Side-chain substitutions in a nanobody directed at a SKP1-like protein

The site on the SKP1-like protein from Thalictroideae posed a problem of mixed chemistry. Its largely helical surface placed glutamates and lysines among aromatic, aliphatic and neutral polar side chains. A binder covering such a surface has to bury nonpolar groups without stripping water from charges that it cannot pair.

The target sequence was: MVEKKFLTLRTSDGETFKVEEDVILQSETIKQLVEDGCGDGQIPLANVTGNILTMVIEYCKYHLGNKKLGEEIKDWDDKFIDVDQKIIFDVILAANYMNIKGLLDLACVKISKMISGKPVPEIRKILGIEIHGFSEEEEEENRRWNLWAYED

The starting nanobody (VHH) sequence was: QVQLVESGGGLVQAGDSLRLSCAASGRSVSRYAMGWFRQALGKEREFVAVILRYIGRTYYTDSVKGRFTISRDNAKNTVYLQMNSLKPEDTAVYYCARSDEALSDFSMKESEVDYWGQGTQVTVSS

This is the structural model for those sequences.
């Protein structure tokens, strides 16, 4: 009888996830924690919420171990990351924190495509001026001081 | 104790539509993977549809794609299965299922189900 080993992850918003070890060891961060003997009990994930961790685990499960055709992987990846830009940014932060290179690359390419050819005000909106809380009045003032795009 | 109560089954003719409901007790259904299985007479119970927790991505078995839609209403703590263009082959007892686990292949396996409903009969006559 083969038993699957599981790890327990605790998200920043307090949700608990039981996940197969081999799935989540695609995170170099988690892999190092387990190798250091810190894999018993709940592994806290600062700055990763439950909804984002769900996406991280979905990605890791799909990419676990199987030989797949490159077109098949690309089609799946494209559908997987076809989500709202706020979610893509959270995925970027989570993939970077958890050191999941494939996921980080996928999310960054998606953002690159979304900003391609757009005027600067629209790019700022996509890249998160709203996340940092600047109002349109604050943006106009910052533009005057050239805080956003230094040529120096 | 988690309870899942299905309703909305019945006898219909081929081509008709039905909507199944699964009322859940306890924490919001959005926190879990919620799904539908079905079991035809003399056959093993099979996966039909799943809605994943939080963002709510949906996945379907091939025989129902384009005809069935799983959805949820978090305010009523209820999961739905809208079944359109019903076929006699869809005749089965339909079960609501909840999984607390991360799912392995974007379909819910019986081994991953933590809670089952009692089932509701759907019969599609030709």
């Amino acid at each position: 009888m083969v038993e699957k080993k599981f790890l327990t992850l605790r998200t920043s918003d307090g949700e608990t996830f039981k996940v197969e070890e081999d799935v989540i060891l695609q995170s170099e961060t988690i892999k190092q924690l387990v190798e250091d003997g810190c894999g018993d009990g709940q592994i806290p994930l600062a700055n990763v919420t439950g909804n984002i961790l769900t996406m991280v685990i979905e990605y890791c499960k799909y990419h676990l171990g199987n030989k797949k055709l490159g077109e098949e992987i690309k089609d799946w990846d494209d559908k997987f990351i076809d989500v709202d830009q706020k979610i893509i940014f959270d995925v970027i932060l989570a993939a970077n924190y958890m050191n999941i290179k494939g996921l980080l690359d996928l999310a960054c390419v998606k953002i690159s495509k979304m900003i391609s050819g757009k005027p600067v005000p629209e790019i700022r909106k996509i890249l998160g001026i709203e996340i940092h809380g600047f109002s349109e009045e604050e943006e106009e003032e910052n533009r005057r001081w050239n805080l956003w795009a230094y040529e120096d | 104790q988690v309870q899942l109560v299905e309703s909305g089954g019945g006898l219909v003719q081929a081509g008709d539509s039905l909507r199944l409901s699964c009322a859940a007790s306890g924490r919001s259904v959005s926190r879990y993977a919620m799904g539908w299985f079905r079991q035809a007479l003399g056959k093993e119970r099979e996966f039909v549809a799943v809605i994943l927790r939080y963002i709510g991505r949906t996945y379907y078995t091939d025989s129902v794609k384009g005809r069935f839609t799983i959805s949820r209403d978090n305010a009523k703590n209820t999961v739905y299965l809208q079944m359109n263009s019903l076929k006699p082959e869809d005749t089965a007892v339909y079960y609501c299922a909840r999984s607390d686990e991360a799912l392995s292949d974007f379909s819910m396996k019986e081994s991953e189900v933590d809670y089952w409903g009692q089932g509701t009969q759907v019969t599609v006559s030709s």

Nothing was measured in the laboratory, and every structure and outcome came from computation. Residues were numbered sequentially along each chain, without an antibody numbering scheme. Each mutant was made from the best design so far, called the baseline, and compared with it. All substitutions were in the nanobody, which the prediction could not at first place on the target with confidence.

The first mutant changed Phe106 to Ile in CDR3 and ranked about the same as the starting design. Neither had a reliable placement, so the exchange of an aromatic ring for a branched aliphatic group could not be traced to any contact. Phe106 stayed.

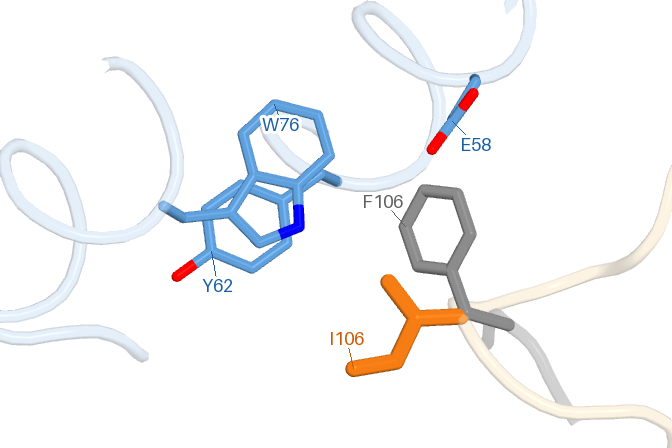
Phe106 to Ile, with the old side chain in gray, the new one in orange, and target Glu58, Tyr62 and Trp76 in blue. Dashes in these pictures mark polar contacts in a single prediction; the text follows the consensus of the predictions, so the two can differ.

Combining Tyr54 to Arg in CDR2 with Phe106 to Ile sent computed binding down, and the pair was discarded. Since Ile106 alone had made little difference, arginine was the likelier cause, although the placement remained too uncertain to explain why.

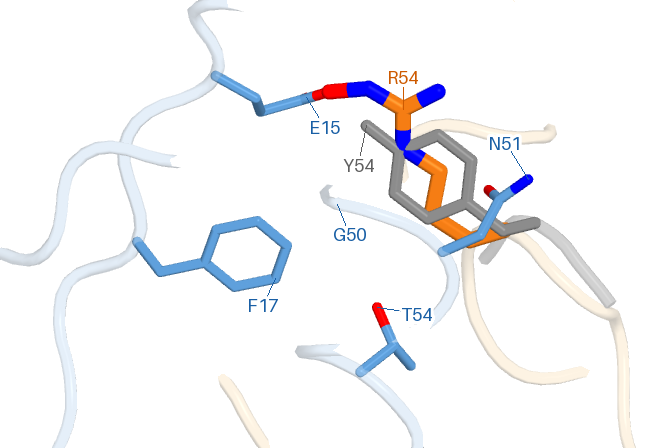
Tyr54 to Arg, with target Glu15, Phe17, Gly50, Asn51 and Thr54.

Phe106 to Tyr left computed binding essentially unchanged. Adding a hydroxyl to the ring did not settle the nanobody into a dependable position, and the starting design remained the baseline.

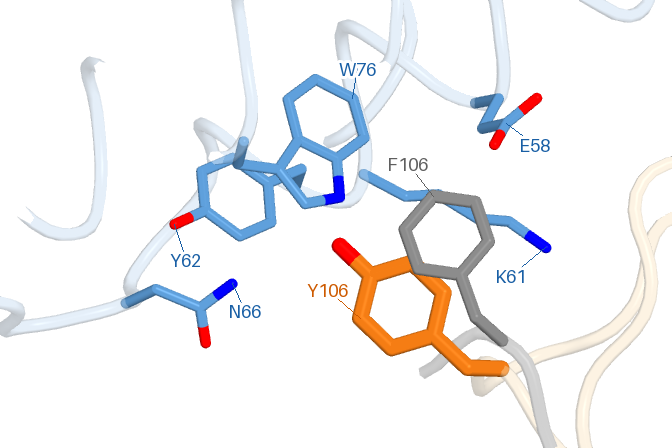
Phe106 to Tyr, with target Glu58, Lys61, Tyr62, Asn66 and Trp76.

A mutant carrying Tyr54 to Thr and, in CDR3, Ala102 to Val came out ahead in the prediction and became the baseline. An interface could now be described. Thr54 rested against target Asn51, while Val102 lay against target Ile57 and Glu58 and made a backbone hydrogen bond to Lys61. Valine's added methyl groups plausibly gave CDR3 a nonpolar foothold on the helix, but this comparison alone could not divide the credit.

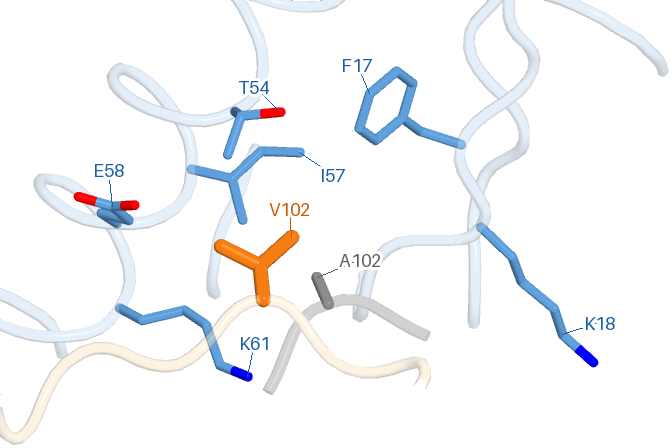
Ala102 to Val, with target Phe17, Lys18, Thr54, Ile57, Glu58 and Lys61.

Changing the nanobody's Thr54 to Tyr, its original residue, sent computed binding up and was kept. Where threonine had met only target Asn51, the ring also covered target Gly50 and Thr54, suggesting that a broad side chain suited this surface. The new baseline differed from the start by Val102 alone, which identified valine as the useful half of the preceding pair.

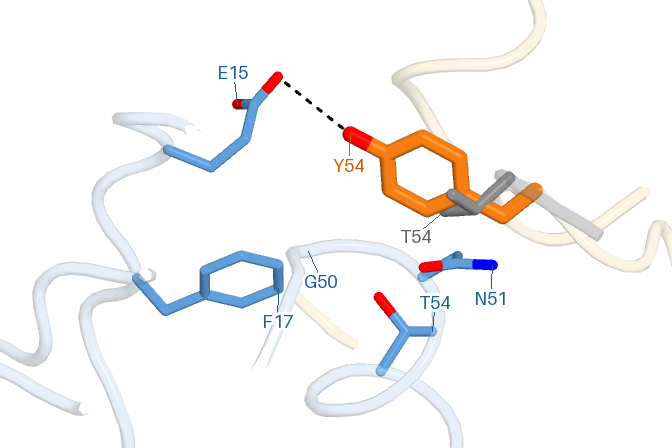
Nanobody Thr54 to Tyr, with target Glu15, Phe17, Gly50, Asn51 and Thr54.

Ser104 to Asn together with Phe106 to Val, both in CDR3, ranked worse and was set aside. Asn104 kept serine's contact with target Lys61 and added Glu58, but Val106 only grazed target Trp76, against which phenylalanine had rested. Lost contact between aromatic rings was a reasonable explanation, though either substitution could have been responsible.

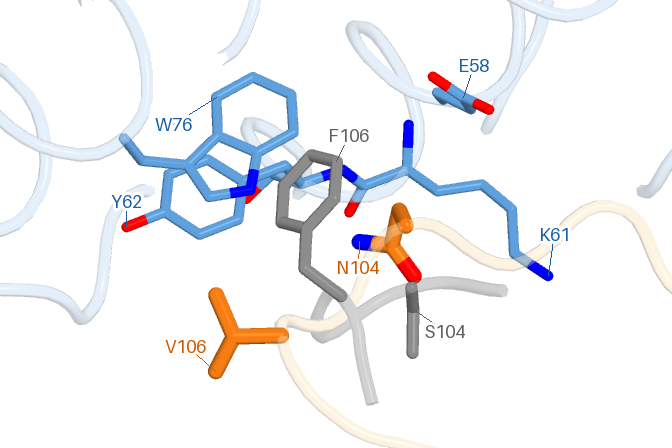
Ser104 to Asn and Phe106 to Val, with the old binder superimposed on the new pose beside target Glu58, Lys61, Tyr62 and Trp76.

Ser104 to Asn on its own came out behind the baseline in the prediction. Serine had lain against target Lys61, whereas the mutant could no longer be placed reliably. The larger amide was therefore unfavorable even with Phe106 present, and the previous decline could not be assigned simply to Val106. Serine was retained.

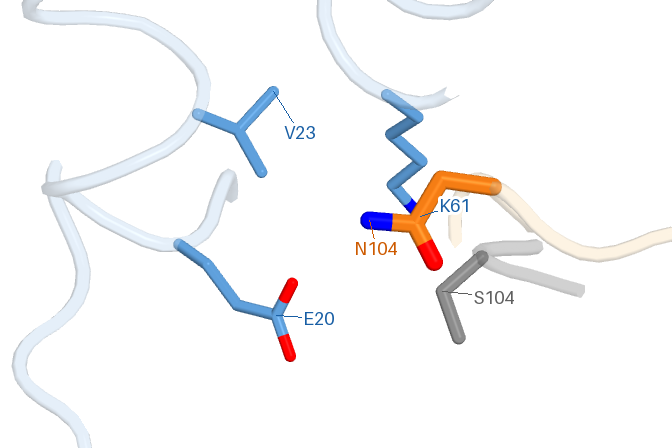
Ser104 to Asn, with the mutant superimposed on the earlier design's pose beside target Glu20, Val23 and Lys61.

With Val102 to Gly, computed binding went down. In the baseline, valine contacted target Phe17 and Ile57 and held its backbone hydrogen bond to Lys61; with glycine, the nanobody's position became uncertain. Removing the side chain presumably gave up nonpolar burial and may also have loosened the loop. Val102 stayed.

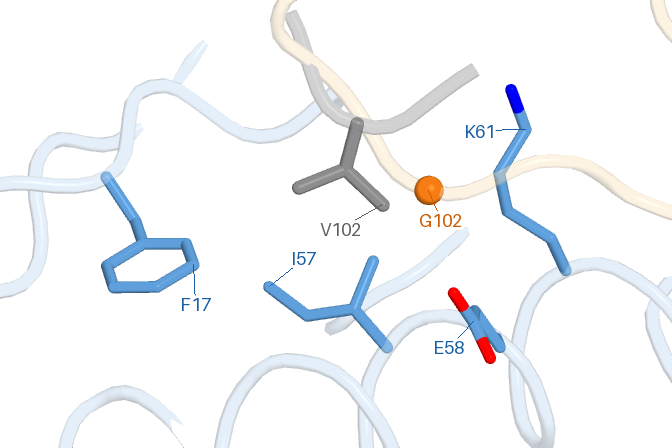
Val102 to Gly, with target Phe17, Ile57, Glu58 and Lys61.

Tyr54 to Trp ranked level with the baseline. The indole kept tyrosine's contacts with target Gly50, Asn51 and Thr54 and extended to Glu15, while the nanobody's Val102 gained contact with target Thr54. These additions brought no clear predicted benefit, perhaps because tyrosine already covered the useful surface, and Tyr54 was kept.

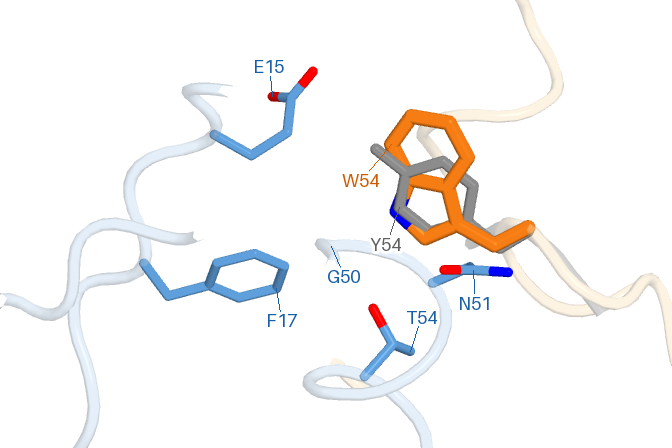
Tyr54 to Trp, with target Glu15, Phe17, Gly50, Asn51 and Thr54.

Ile55 to Gly in CDR2 ranked far better and gave a new baseline. Isoleucine had leaned on target Met55, whereas glycine made a backbone hydrogen bond to target Asn51. Neighboring nanobody contacts shifted as well. Tyr54 reached target Glu15, Tyr59 met target Lys79, and Arg57 moved against target Met55, giving up both its packing with target Phe80 and a hydrogen bond to that residue's backbone. Glycine's small size and conformational freedom probably let the whole loop seat more favorably.

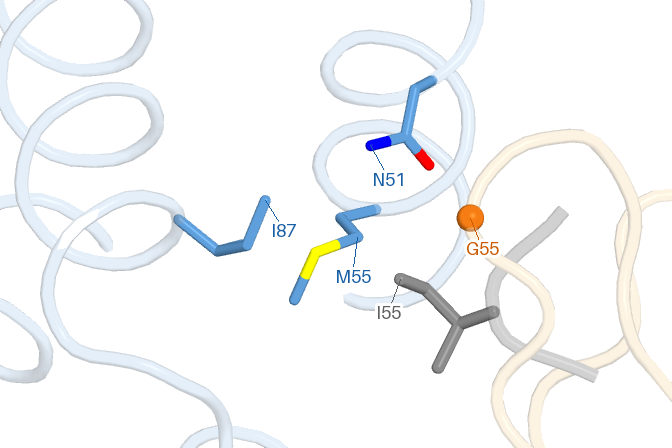
Ile55 to Gly, with target Asn51, Met55 and Ile87.

Ser104 to Thr made no appreciable difference to computed binding. In this baseline, serine lay against target Glu58 and formed a backbone hydrogen bond to Trp76. Threonine preserved both and added target Lys61, but the nanobody's Val102 lost contact with target Phe17 and Thr54. Gain and loss may have cancelled, and Ser104 remained.

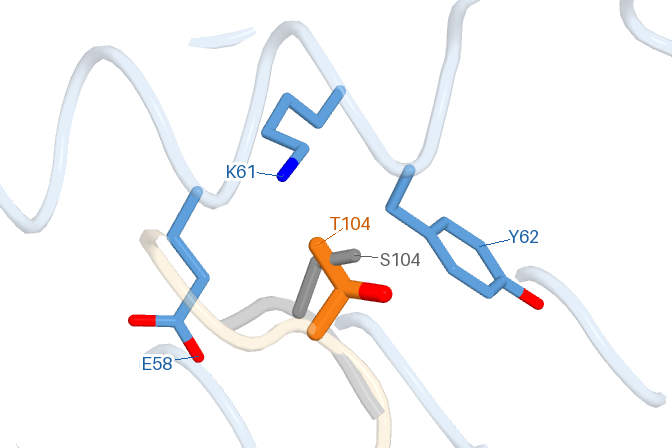
Ser104 to Thr, with target Glu58, Lys61 and Tyr62.

Leu52 to Lys in CDR2, made with Leu103 to Phe in CDR3, came out ahead in the prediction, and both were carried forward. Leu52 had only brushed target Glu58, whereas lysine lay against it and formed a salt bridge. Position 103 had only marginal contact with Glu58 before and after, while the nanobody's Ser104 gained packing against target Trp76. Charge pairing was the most evident explanation, but neither substitution was tested alone.

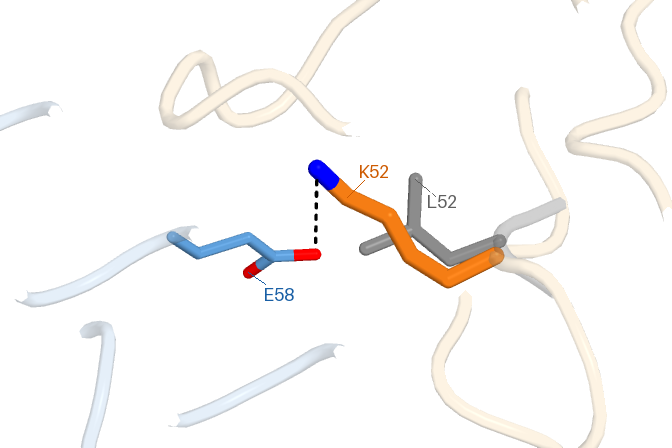
Leu52 to Lys, with target Glu58.

Gly55 to Val sent computed binding sharply down and was rejected. Valine touched target Met55 and Ile87, but the backbone hydrogen bond to Asn51 disappeared. The nanobody's Tyr54 also parted from target Phe17, and its Tyr59 from target Lys79. As with isoleucine earlier, a branched side chain here seemed to win local nonpolar contact at the expense of the surrounding loop's fit.

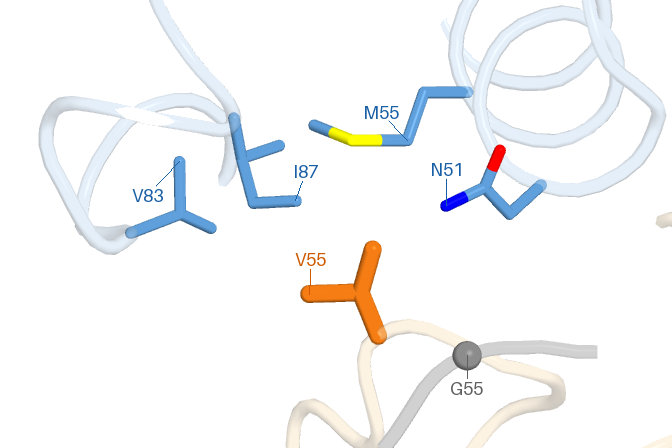
Gly55 to Val, with target Asn51, Met55, Val83 and Ile87.

The mutant combining Arg31 to Leu in CDR1 with Ser104 to Lys ranked far worse, leaving the baseline unchanged. Arg31 had formed a salt bridge with target Glu15, and Ser104 had nestled among target Glu58, Tyr62 and Trp76, with a backbone hydrogen bond to the tryptophan. No trustworthy placement survived. Leucine could not supply the charge, and lysine may have been too long for serine's space, but their separate costs were unknown.

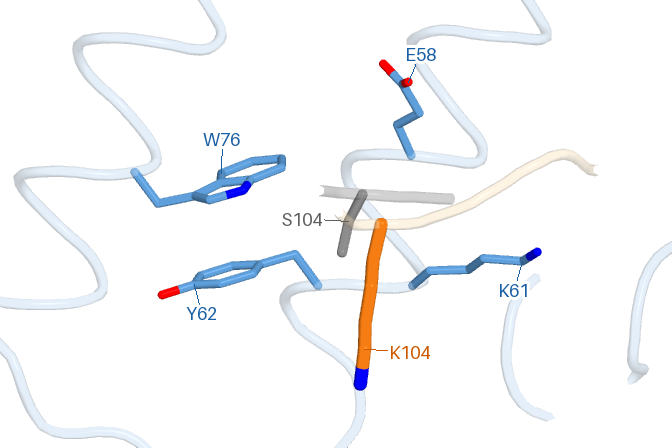
Ser104 to Lys, with target Glu58, Lys61, Tyr62 and Trp76.

Val102 to Ala came out far behind in the prediction, so valine was retained. It had contacted target Phe17, Thr54, Ile57 and Glu58 and made the backbone hydrogen bond to Lys61. Alanine scarcely reached Glu58, and the nanobody's Arg53 lost its contact with target Thr54. Together with the glycine mutant at this position, the result suggested that this patch needed more nonpolar bulk than a methyl group offered.

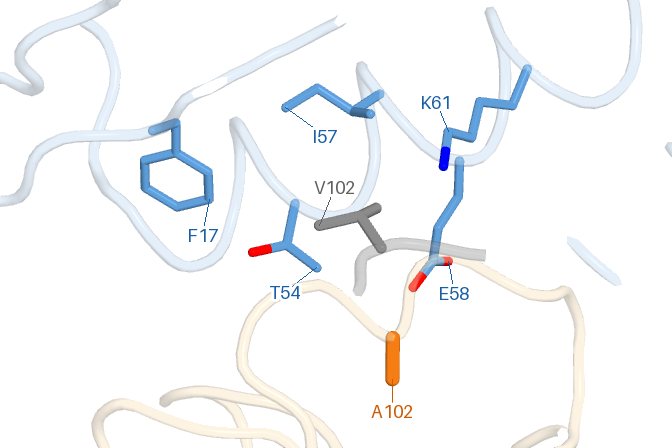
Val102 to Ala, with target Phe17, Thr54, Ile57, Glu58 and Lys61.

When Tyr54 to His was paired with Arg57 to Leu in CDR2, computed binding went down, and neither was adopted. Tyrosine had hydrogen-bonded to target Glu15 and lain across Glu15, Phe17, Gly50 and Asn51, whereas histidine met only target Asn51 and Met55. Leu57 kept arginine's contact with target Val83 but lost Met55 and the salt bridge to Glu58. Elsewhere in the nanobody, Gly55 lost its hydrogen bond to target Asn51, and Val102 its contact with target Phe17. The nanobody's Arg53 gained a salt bridge to target Glu15 and a hydrogen bond to Asn51, apparently too little to compensate. The decline could not be assigned to either substitution alone.

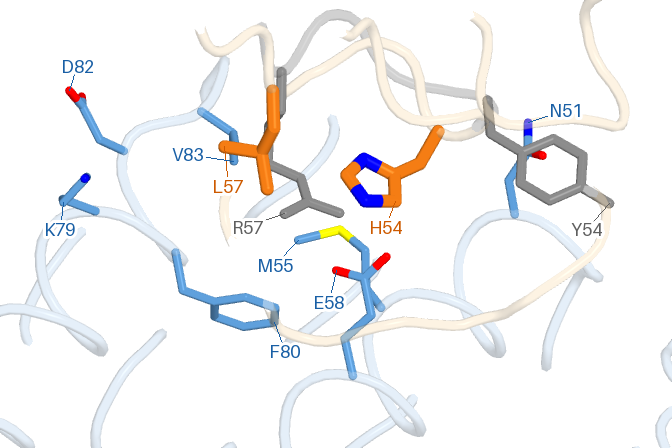
Tyr54 to His and Arg57 to Leu, with the old binder superimposed on the new pose beside target residues including Asn51, Met55, Glu58 and Val83.

The best design overall carried Leu52 to Lys, Ile55 to Gly, Ala102 to Val and Leu103 to Phe. It ranked far better than the start, and its interface was predicted with confidence.

Its sequence was: QVQLVESGGGLVQAGDSLRLSCAASGRSVSRYAMGWFRQALGKEREFVAVIKRYGGRTYYTDSVKGRFTISRDNAKNTVYLQMNSLKPEDTAVYYCARSDEVFSDFSMKESEVDYWGQGTQVTVSS

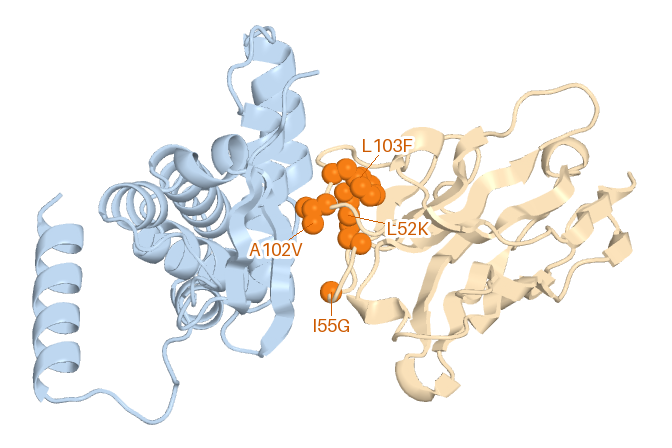
The whole final complex, with the target in pale blue, the nanobody in pale orange, and side chains differing from the start as orange spheres.

Against this target, the predictions most clearly favored a binder with valine at position 102, covering the patch around target Phe17 and Ile57, and glycine at 55, allowing a backbone hydrogen bond to target Asn51. Position 54 did best with a large aromatic side chain, tyrosine or tryptophan, over target Gly50 and Asn51. Position 104 suited a small hydroxyl-bearing one, serine or threonine. Phe106 lay against target Trp76, Lys79 and Phe80, although a strict need for its ring was not established, nor was any separate benefit from Phe103.

The favored design also met the target's acids with positive side chains, Arg31 at target Glu15 and both Lys52 and Arg57 at target Glu58, though these were tested only in double mutants. Its framework Lys65 sat close to the like charge of target Lys79, a possible liability left untested. The predictions argued against shrinking binder position 102 to alanine or glycine, placing isoleucine or valine at 55, or using threonine at 54 or asparagine at 104. Less certainly, because other substitutions accompanied them, they also disfavored arginine or histidine at 54, lysine at 104, valine at 106, and leucine in place of Arg31 or Arg57.